# Tuning a minibinder against a GrpB-like protein

The binder covered a largely helical surface, along with neighboring loops and strands, on a GrpB-like predicted nucleotidyltransferase (UPF0157 family) from Pseudomonadota. Nonpolar side chains lay among charged ones across this surface. All structures and binding effects described here came from calculation, not experiment.

Target: MNDEAHEKSLGLRDGTLRLMPYRPEWPELYQQEAARIERSVPSDLDIQIHHIGSTSVEGLAAKPILDIALVAKKEDEPRVADALEALGYADRGERSGRHFIREEGMGVRTHNLHLYAPNDDRMIKQIAFRDILRRNPQARDEYMSIKISLLGGARQDYAPGKTDFITALLSA

Starting binder, 80 residues: DEDLRAVRIKAIQVLMLGAMVLGNKKLFNRYAKLLKEKYGVDADDVDFDNLDIDEDFEEVLESLSEEEFEEKIEALEKFL

Predicted complex (target, then binder):
């Protein structure tokens, strides 16, 4: 049994919210997944892989889900998508690029992956923001304070009031 | 500090998105005015469909009641 998996460095059940303190194993888990993707994608394709989102910033609290940006030429997208699906990623359609997710067991998300064409402005902005937080601890700490204020600890912010509100809107 | 400016612009955009999800036009317009007047960013130029936000924020915004959102806004305004 792999006891390290029980510490839950990655994995969040769908429909739940949990903000974790930064986990030092996140960069290594990213590197492992990037290597897995590199091995699966045909070697004739030119790709770039980036660690993005809050798990890519040392000291920043985040949900335990890795965010990955994968860059490939538009014409190569179908072959890259096939490789991702062979690795267990599920296509979720267009959402900031072509969005793929990987789960561990039923409904436990571990990875979000966004497939972009080169020079996609959304990808550029994600990387630029990551780099701001990486280079400027004061900016990172302010961003973390804002995030914690909005999230308020996982269980408190998940009160059923929003569910009732949305149900009422849909029934009207 | 340009880095802090970027973080605060992002925060205002997250609050505007939250106001959109809740259908609260008054809050949306309040933050659109703040964004324009203090940071020089026109809300019409913001691509809310492709806004680069932390997915943590996105899920929280979808789960908050209007009352919870307004309470959290007050705490955040100290940074903005």
């Amino acid at each position: 049994m792999n006891d390290e998996a029980h510490e839950k460095s990655l994995g969040l059940r769908d429909g739940t919210l949990r903000l974790m303190p930064y986990r030092p194993e996140w960069p290594e888990l990213y590197q492992q997944e990037a290597a897995r993707i590199e091995r699966s994608v045909p070697s004739d394709l030119d790709i770039q892989i980036h660690h993005i989102g809050s798990t890519s910033v040392e000291g920043l609290a985040a949900k335990p889900i890795l965010d990955i940006a994968l860059v490939a030429k538009k014409e190569d997208e179908p072959r890259v998508a096939d490789a991702l699906e062979a690795l267990g990623y599920a296509d979720r359609g267009e959402r900031s690029g072509r969005h793929f997710i990987r789960e561990e067991g039923m409904g436990v998300r571990t990875h979000n992956l966004h497939l972009y064409a080169p020079n996609d402005d959304r990808m550029i902005k994600q990387i630029a923001f990551r780099d701001i937080l990486r280079r400027n601890p004061q900016a990172r700490d302010e961003y973390m304070s804002i995030k914690i204020s909005l999230l308020g600890g996982a269980r408190q912010d998940y009160a059923p009031g929003k569910t009732d509100f949305i149900t009422a809107l849909l029934s009207a | 500090d340009e880095d802090l400016r970027a973080v605060r612009i992002k925060a205002i955009q997250v609050l505007m998105l939250g106001a959109m999800v809740l259908g609260n036009k008054k809050l949306f317009n309040r933050y659109a005015k703040l964004l324009k007047e203090k940071y020089g960013v026109d809300a019409d130029d913001v691509d809310f469909d492709n806004l680069d936000i932390d997915e943590d924020f996105e899920e929280v915004l979808e789960s908050l009641s209007e009352e919870e959102f307004e309470e959290k806004i007050e705490a955040l305004e100290k940074f903005l």

Each design was made from the running best and compared with it.

## The acidic loop and helix 1

The first swap, E55D, shortened a binder loop residue that hydrogen-bonded to target N112 and sat near the similarly charged D67. It was predicted to be neutral. Aspartate kept both the bond and the acidic neighbor, so the local chemistry hardly changed.

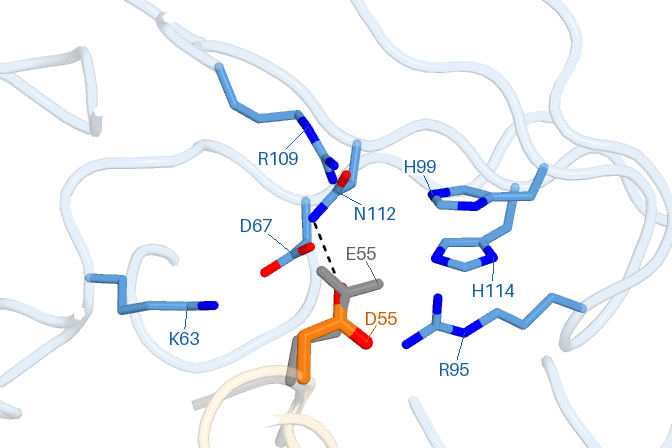
E55D near target D67 and N112, with the old side chain in gray, the new one in orange and target residues in blue. Only one of the repeated predictions is pictured each time, with dashes for its possible hydrogen bonds; the discussion ignores those that don't recur across predictions.

L4F enlarged a helix 1 leucine lying against target Q138, A139 and E142. Predicted affinity stayed about level. The ring met the same residues, suggesting room for a larger nonpolar group but little reward for it.

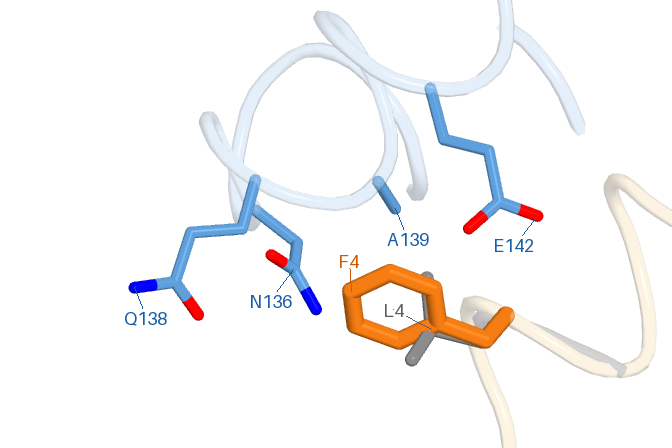
L4F beside target Q138, A139 and E142.

## Helices 3 and 4

E68M replaced a helix 4 glutamate that had no consistent contact with the target. The calculation showed no real preference. Methionine only grazed target A154, probably burying too little surface to matter.

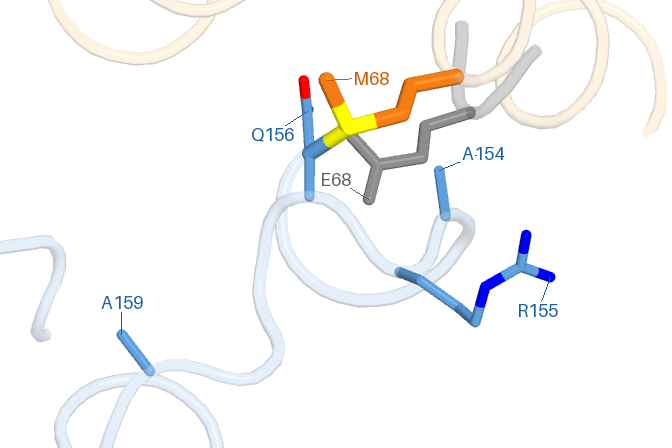
E68M with target A154, R155, Q156 and A159.

In helix 3, L61Y changed another residue without a stable target partner. This was predicted to be harmless. Tyrosine found no partner either, although the binder repositioned, losing the salt bridge from its D56 to target K63 and the contact from its V60 to target L17.

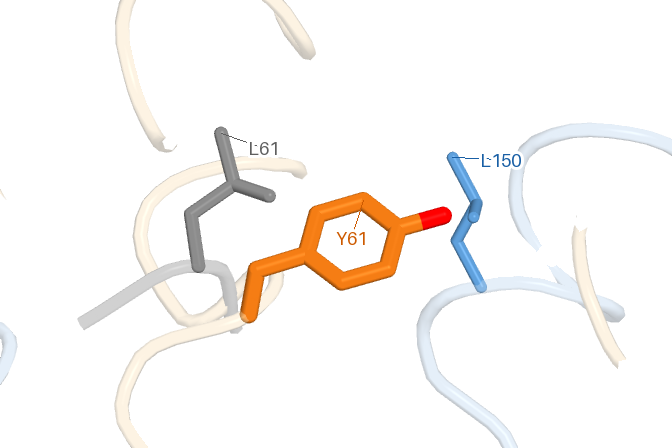
L61Y near target L150, with the old binder superposed on the new pose.

E59Q removed the charge from a residue that leaned on target K63 and formed a salt bridge with it. The modelled interaction was about as strong as before. Glutamine hydrogen-bonded to K63 and the backbone of target T16, and touched L17, plausibly compensating for the lost ion pair.

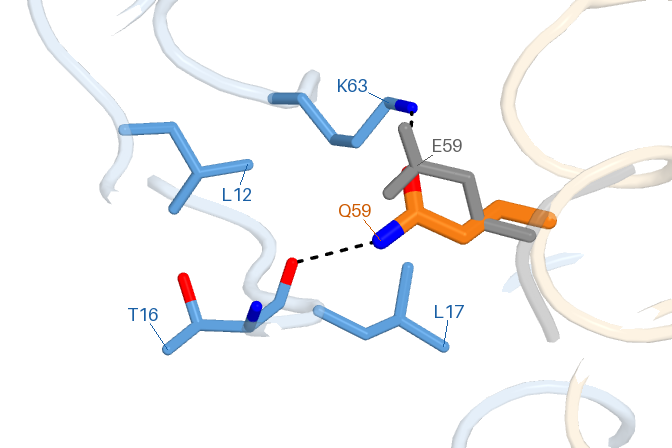
E59Q among target T16, L17 and K63.

## Helix 1 and the rim of helix 3

Binder D3 rested against target I132 and N136, with a salt bridge to R135 and a hydrogen bond to N136. With D3F, predicted affinity was far lower. The ring still touched I132 and N136 but could make neither polar bond, and the binder moved, also losing polar contacts from its loop. Nonpolar bulk was apparently a poor substitute for the carboxylate.

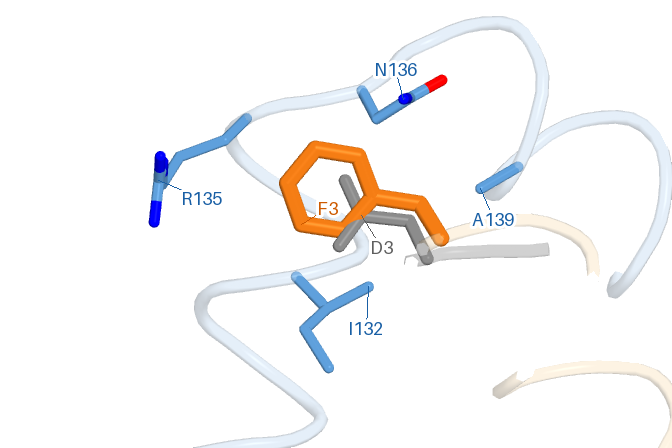
D3F beside target I132, R135 and N136.

S63A removed a hydroxyl from helix 3, at a position with no lasting target contact. The predicted effect was neutral. Alanine likewise stayed clear of the target.

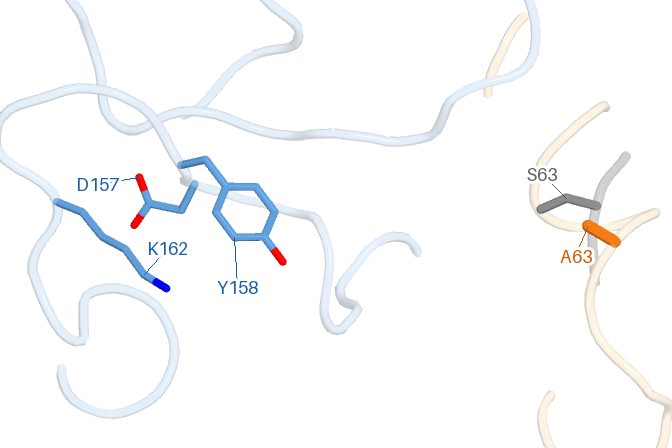
S63A with target D157, Y158 and K162.

D3E lengthened the acid that bonded to target R135 and N136. The calculation disfavored it. Glutamate preserved both bonds and added packing against R135, while binder V60 lost touch with target L17. The local contacts did not explain the decline, though aspartate's shorter reach may have fitted better.

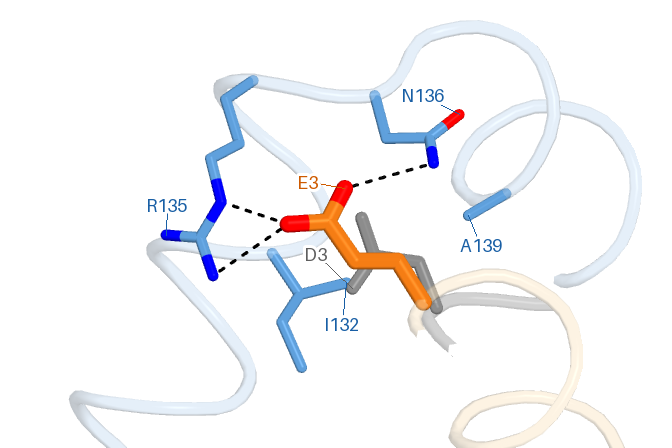
D3E with target I132, R135 and N136.

V14A trimmed a helix 1 valine that just brushed target L150. Predicted affinity was essentially unchanged. Alanine lost that marginal contact, and the binder settled differently, its K72 gaining a hydrogen bond to the backbone of target L151.

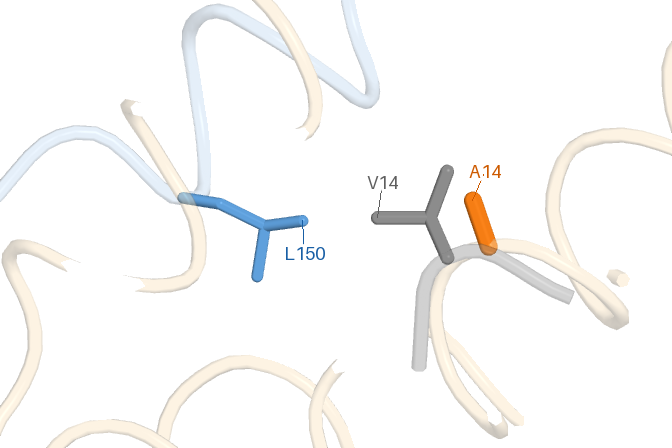
V14A near target L150.

L4E put an acid in place of the leucine against target Q138, A139 and E142. It was predicted to be strongly deleterious. Glutamate still touched Q138 and A139, but its charge now lay near E142 and the binder was displaced. Since phenylalanine had been tolerated, repulsion and lost nonpolar surface seemed likelier causes than size.

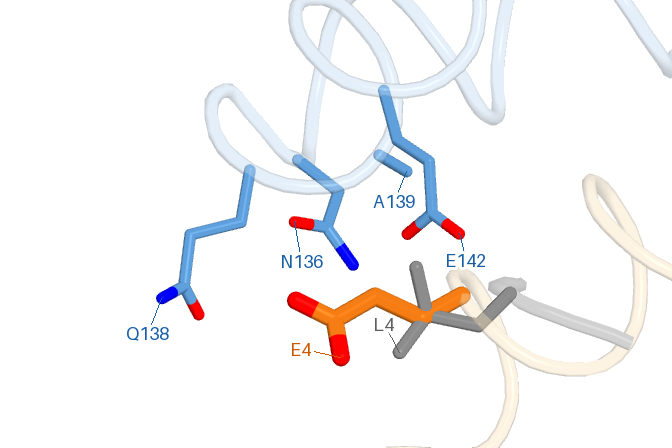
L4E facing target Q138, A139 and E142.

V7W enlarged a valine nestled among target F129, A139 and Y143. The modelled interaction became much weaker. Tryptophan kept A139 and Y143, reached I146 and hydrogen-bonded to E142, but lost F129. Binder D3 also lost its bond to target N136, and binder A11 its contact with I146. The indole was probably too bulky for helix 1 to seat properly.

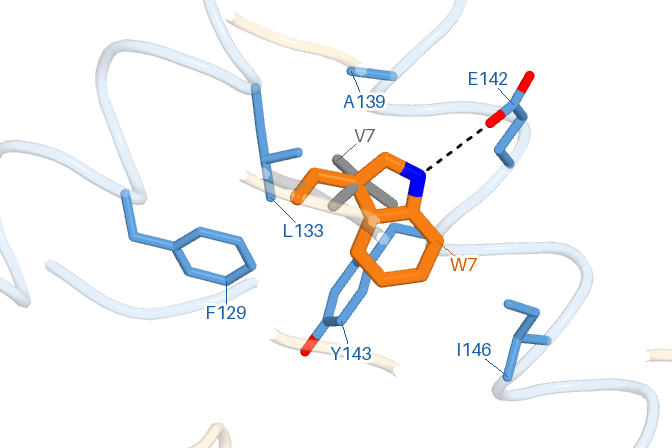
V7W among target F129, A139, E142, Y143 and I146.

## Where the loop meets helix 3

F57M replaced the helix 3 ring lying across target Y143, I146, K147 and L150. The swap was predicted to be harmless. Methionine held all of these but I146, suggesting that a flexible nonpolar chain could cover much of the same patch. The starting binder remained the running best.

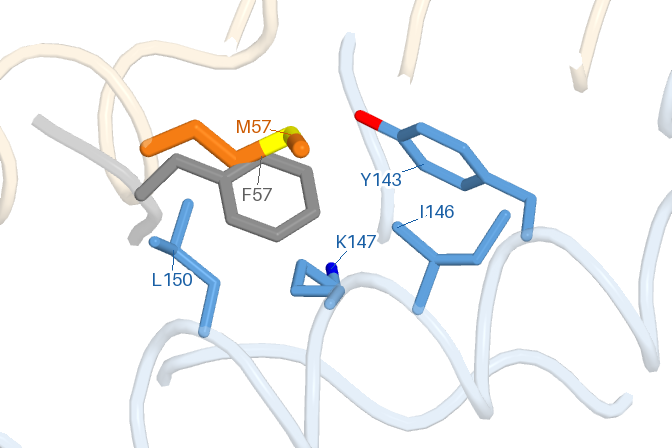
F57M against target Y143, I146, K147 and L150.

D54E extended a loop aspartate that hydrogen-bonded to target S54 and paired with K147. Predicted affinity was far higher, and this design became the running best. Glutamate retained both partners and also reached target Y143, touching it and forming a hydrogen bond. Nearby, binder E55 no longer lay close to target D67 and now rested against R95, although binder D56 lost its salt bridge to K147. The extra methylene probably let the loop sit more comfortably while keeping its polar bonds.

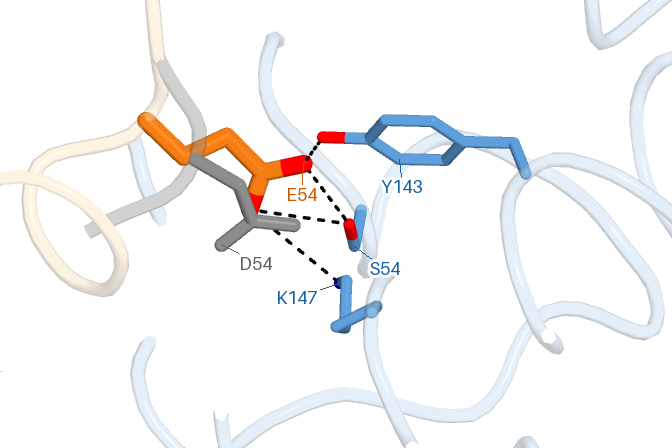
D54E with target S54, Y143 and K147.

With D54E carried forward, binder E55 formed salt bridges to target R95 and R109, and E55Q removed its charge. The calculation rated the two designs about equally. Glutamine held no consistent target contact, while binder K72 gained a hydrogen bond to the backbone of target S149. The salt bridges may have been worth little once the cost of shedding water was paid.

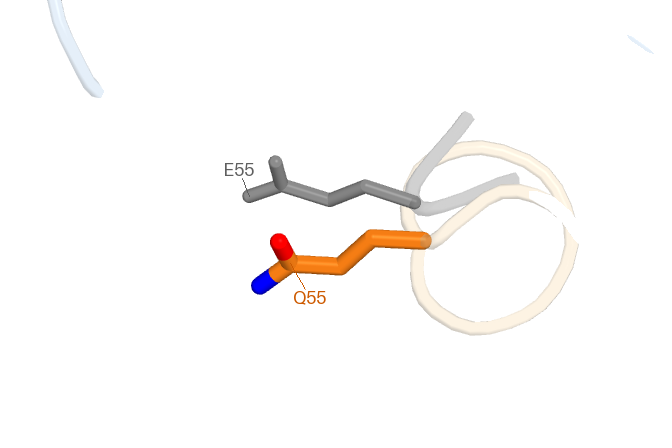
E55Q with the old binder superposed on the new pose, and no target residue near enough to draw.

F57L changed the ring that now contacted target Y143, K147, L150 and L151. This was predicted to be harmful. Leucine touched the same residues and the binder even gained contacts elsewhere, so no missing partner accounted for the result. Branched leucine may have filled the patch less well than phenylalanine or methionine, though methionine had been tested only before D54E.

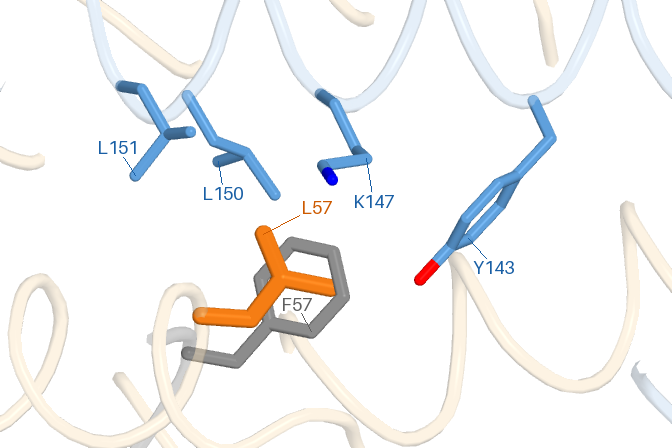
F57L against target Y143, K147, L150 and L151.

## The start of helix 1 and the edge of helix 3

D3E was then made in the D54E background, where the aspartate still bonded to target R135 and N136. Predicted affinity was lower. Glutamate again preserved both bonds, so the cause stayed unclear, but the repeat supported a preference for the shorter acid.

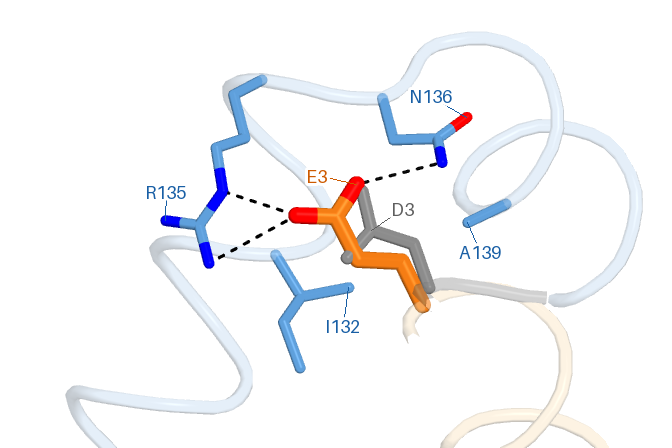
D3E in the D54E background, beside target I132, R135 and N136.

L61F placed a ring at the helix 3 position where leucine had no regular target contact. It was predicted to be beneficial, and the design became the running best. Phenylalanine had no regular contact either, but the binder resettled. Its K10 reached target Y143, and its N50 hydrogen-bonded to target S96 and the R122 backbone, while its E54 lost the hydrogen bond to Y143. The effect was presumably indirect, perhaps through packing within the binder. Tyrosine's earlier neutrality could have reflected its hydroxyl or the absence of D54E.

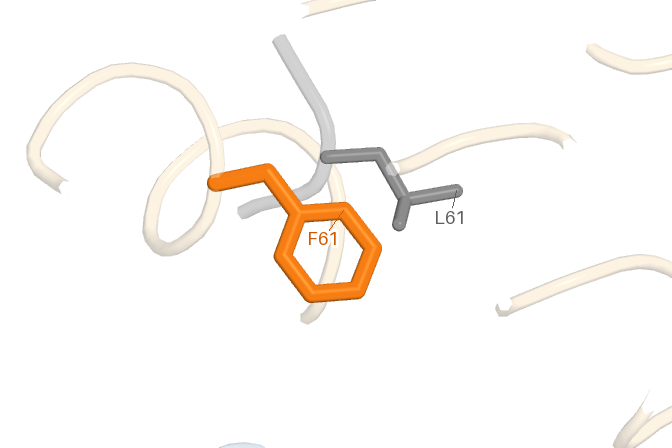
L61F, with no target residue near enough to draw.

## The interface as a whole

The best design overall was D54E/L61F, with a confidently modelled interface and a predicted affinity far above that of the starting binder.

Final binder: DEDLRAVRIKAIQVLMLGAMVLGNKKLFNRYAKLLKEKYGVDADDVDFDNLDIEEDFEEVFESLSEEEFEEKIEALEKFL

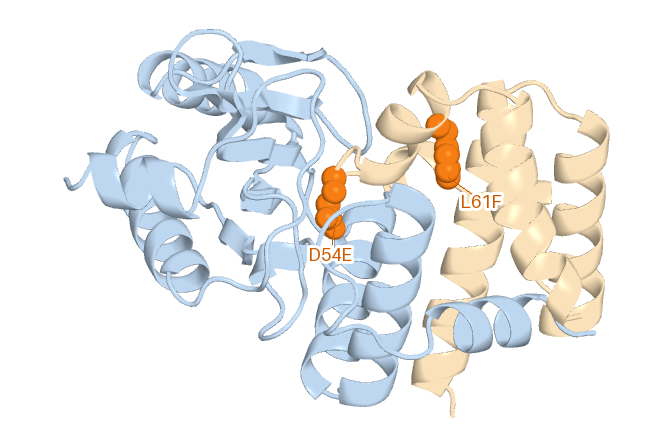
The final complex, with the target in pale blue, the binder in pale orange and the D54E/L61F side chains as orange spheres.

Along binder helix 1, the predictions favored aspartate at position 3, facing target R135 and N136, a nonpolar residue at 4, and a compact valine at 7 against target F129, A139 and Y143. In the loop they favored glutamate at 54, bridging target S54 and K147. In helix 3 they favored phenylalanine at 57 over target K147, L150 and L151, with methionine tolerated in the starting binder, and phenylalanine at 61 alongside E54. Binder positions 14, 55, 59, 63 and 68 were indifferent to the swaps tried.

The calculations argued against a ring or a longer acid at binder position 3, a negative charge at 4 beside target E142, tryptophan's bulk at 7, and leucine at 57.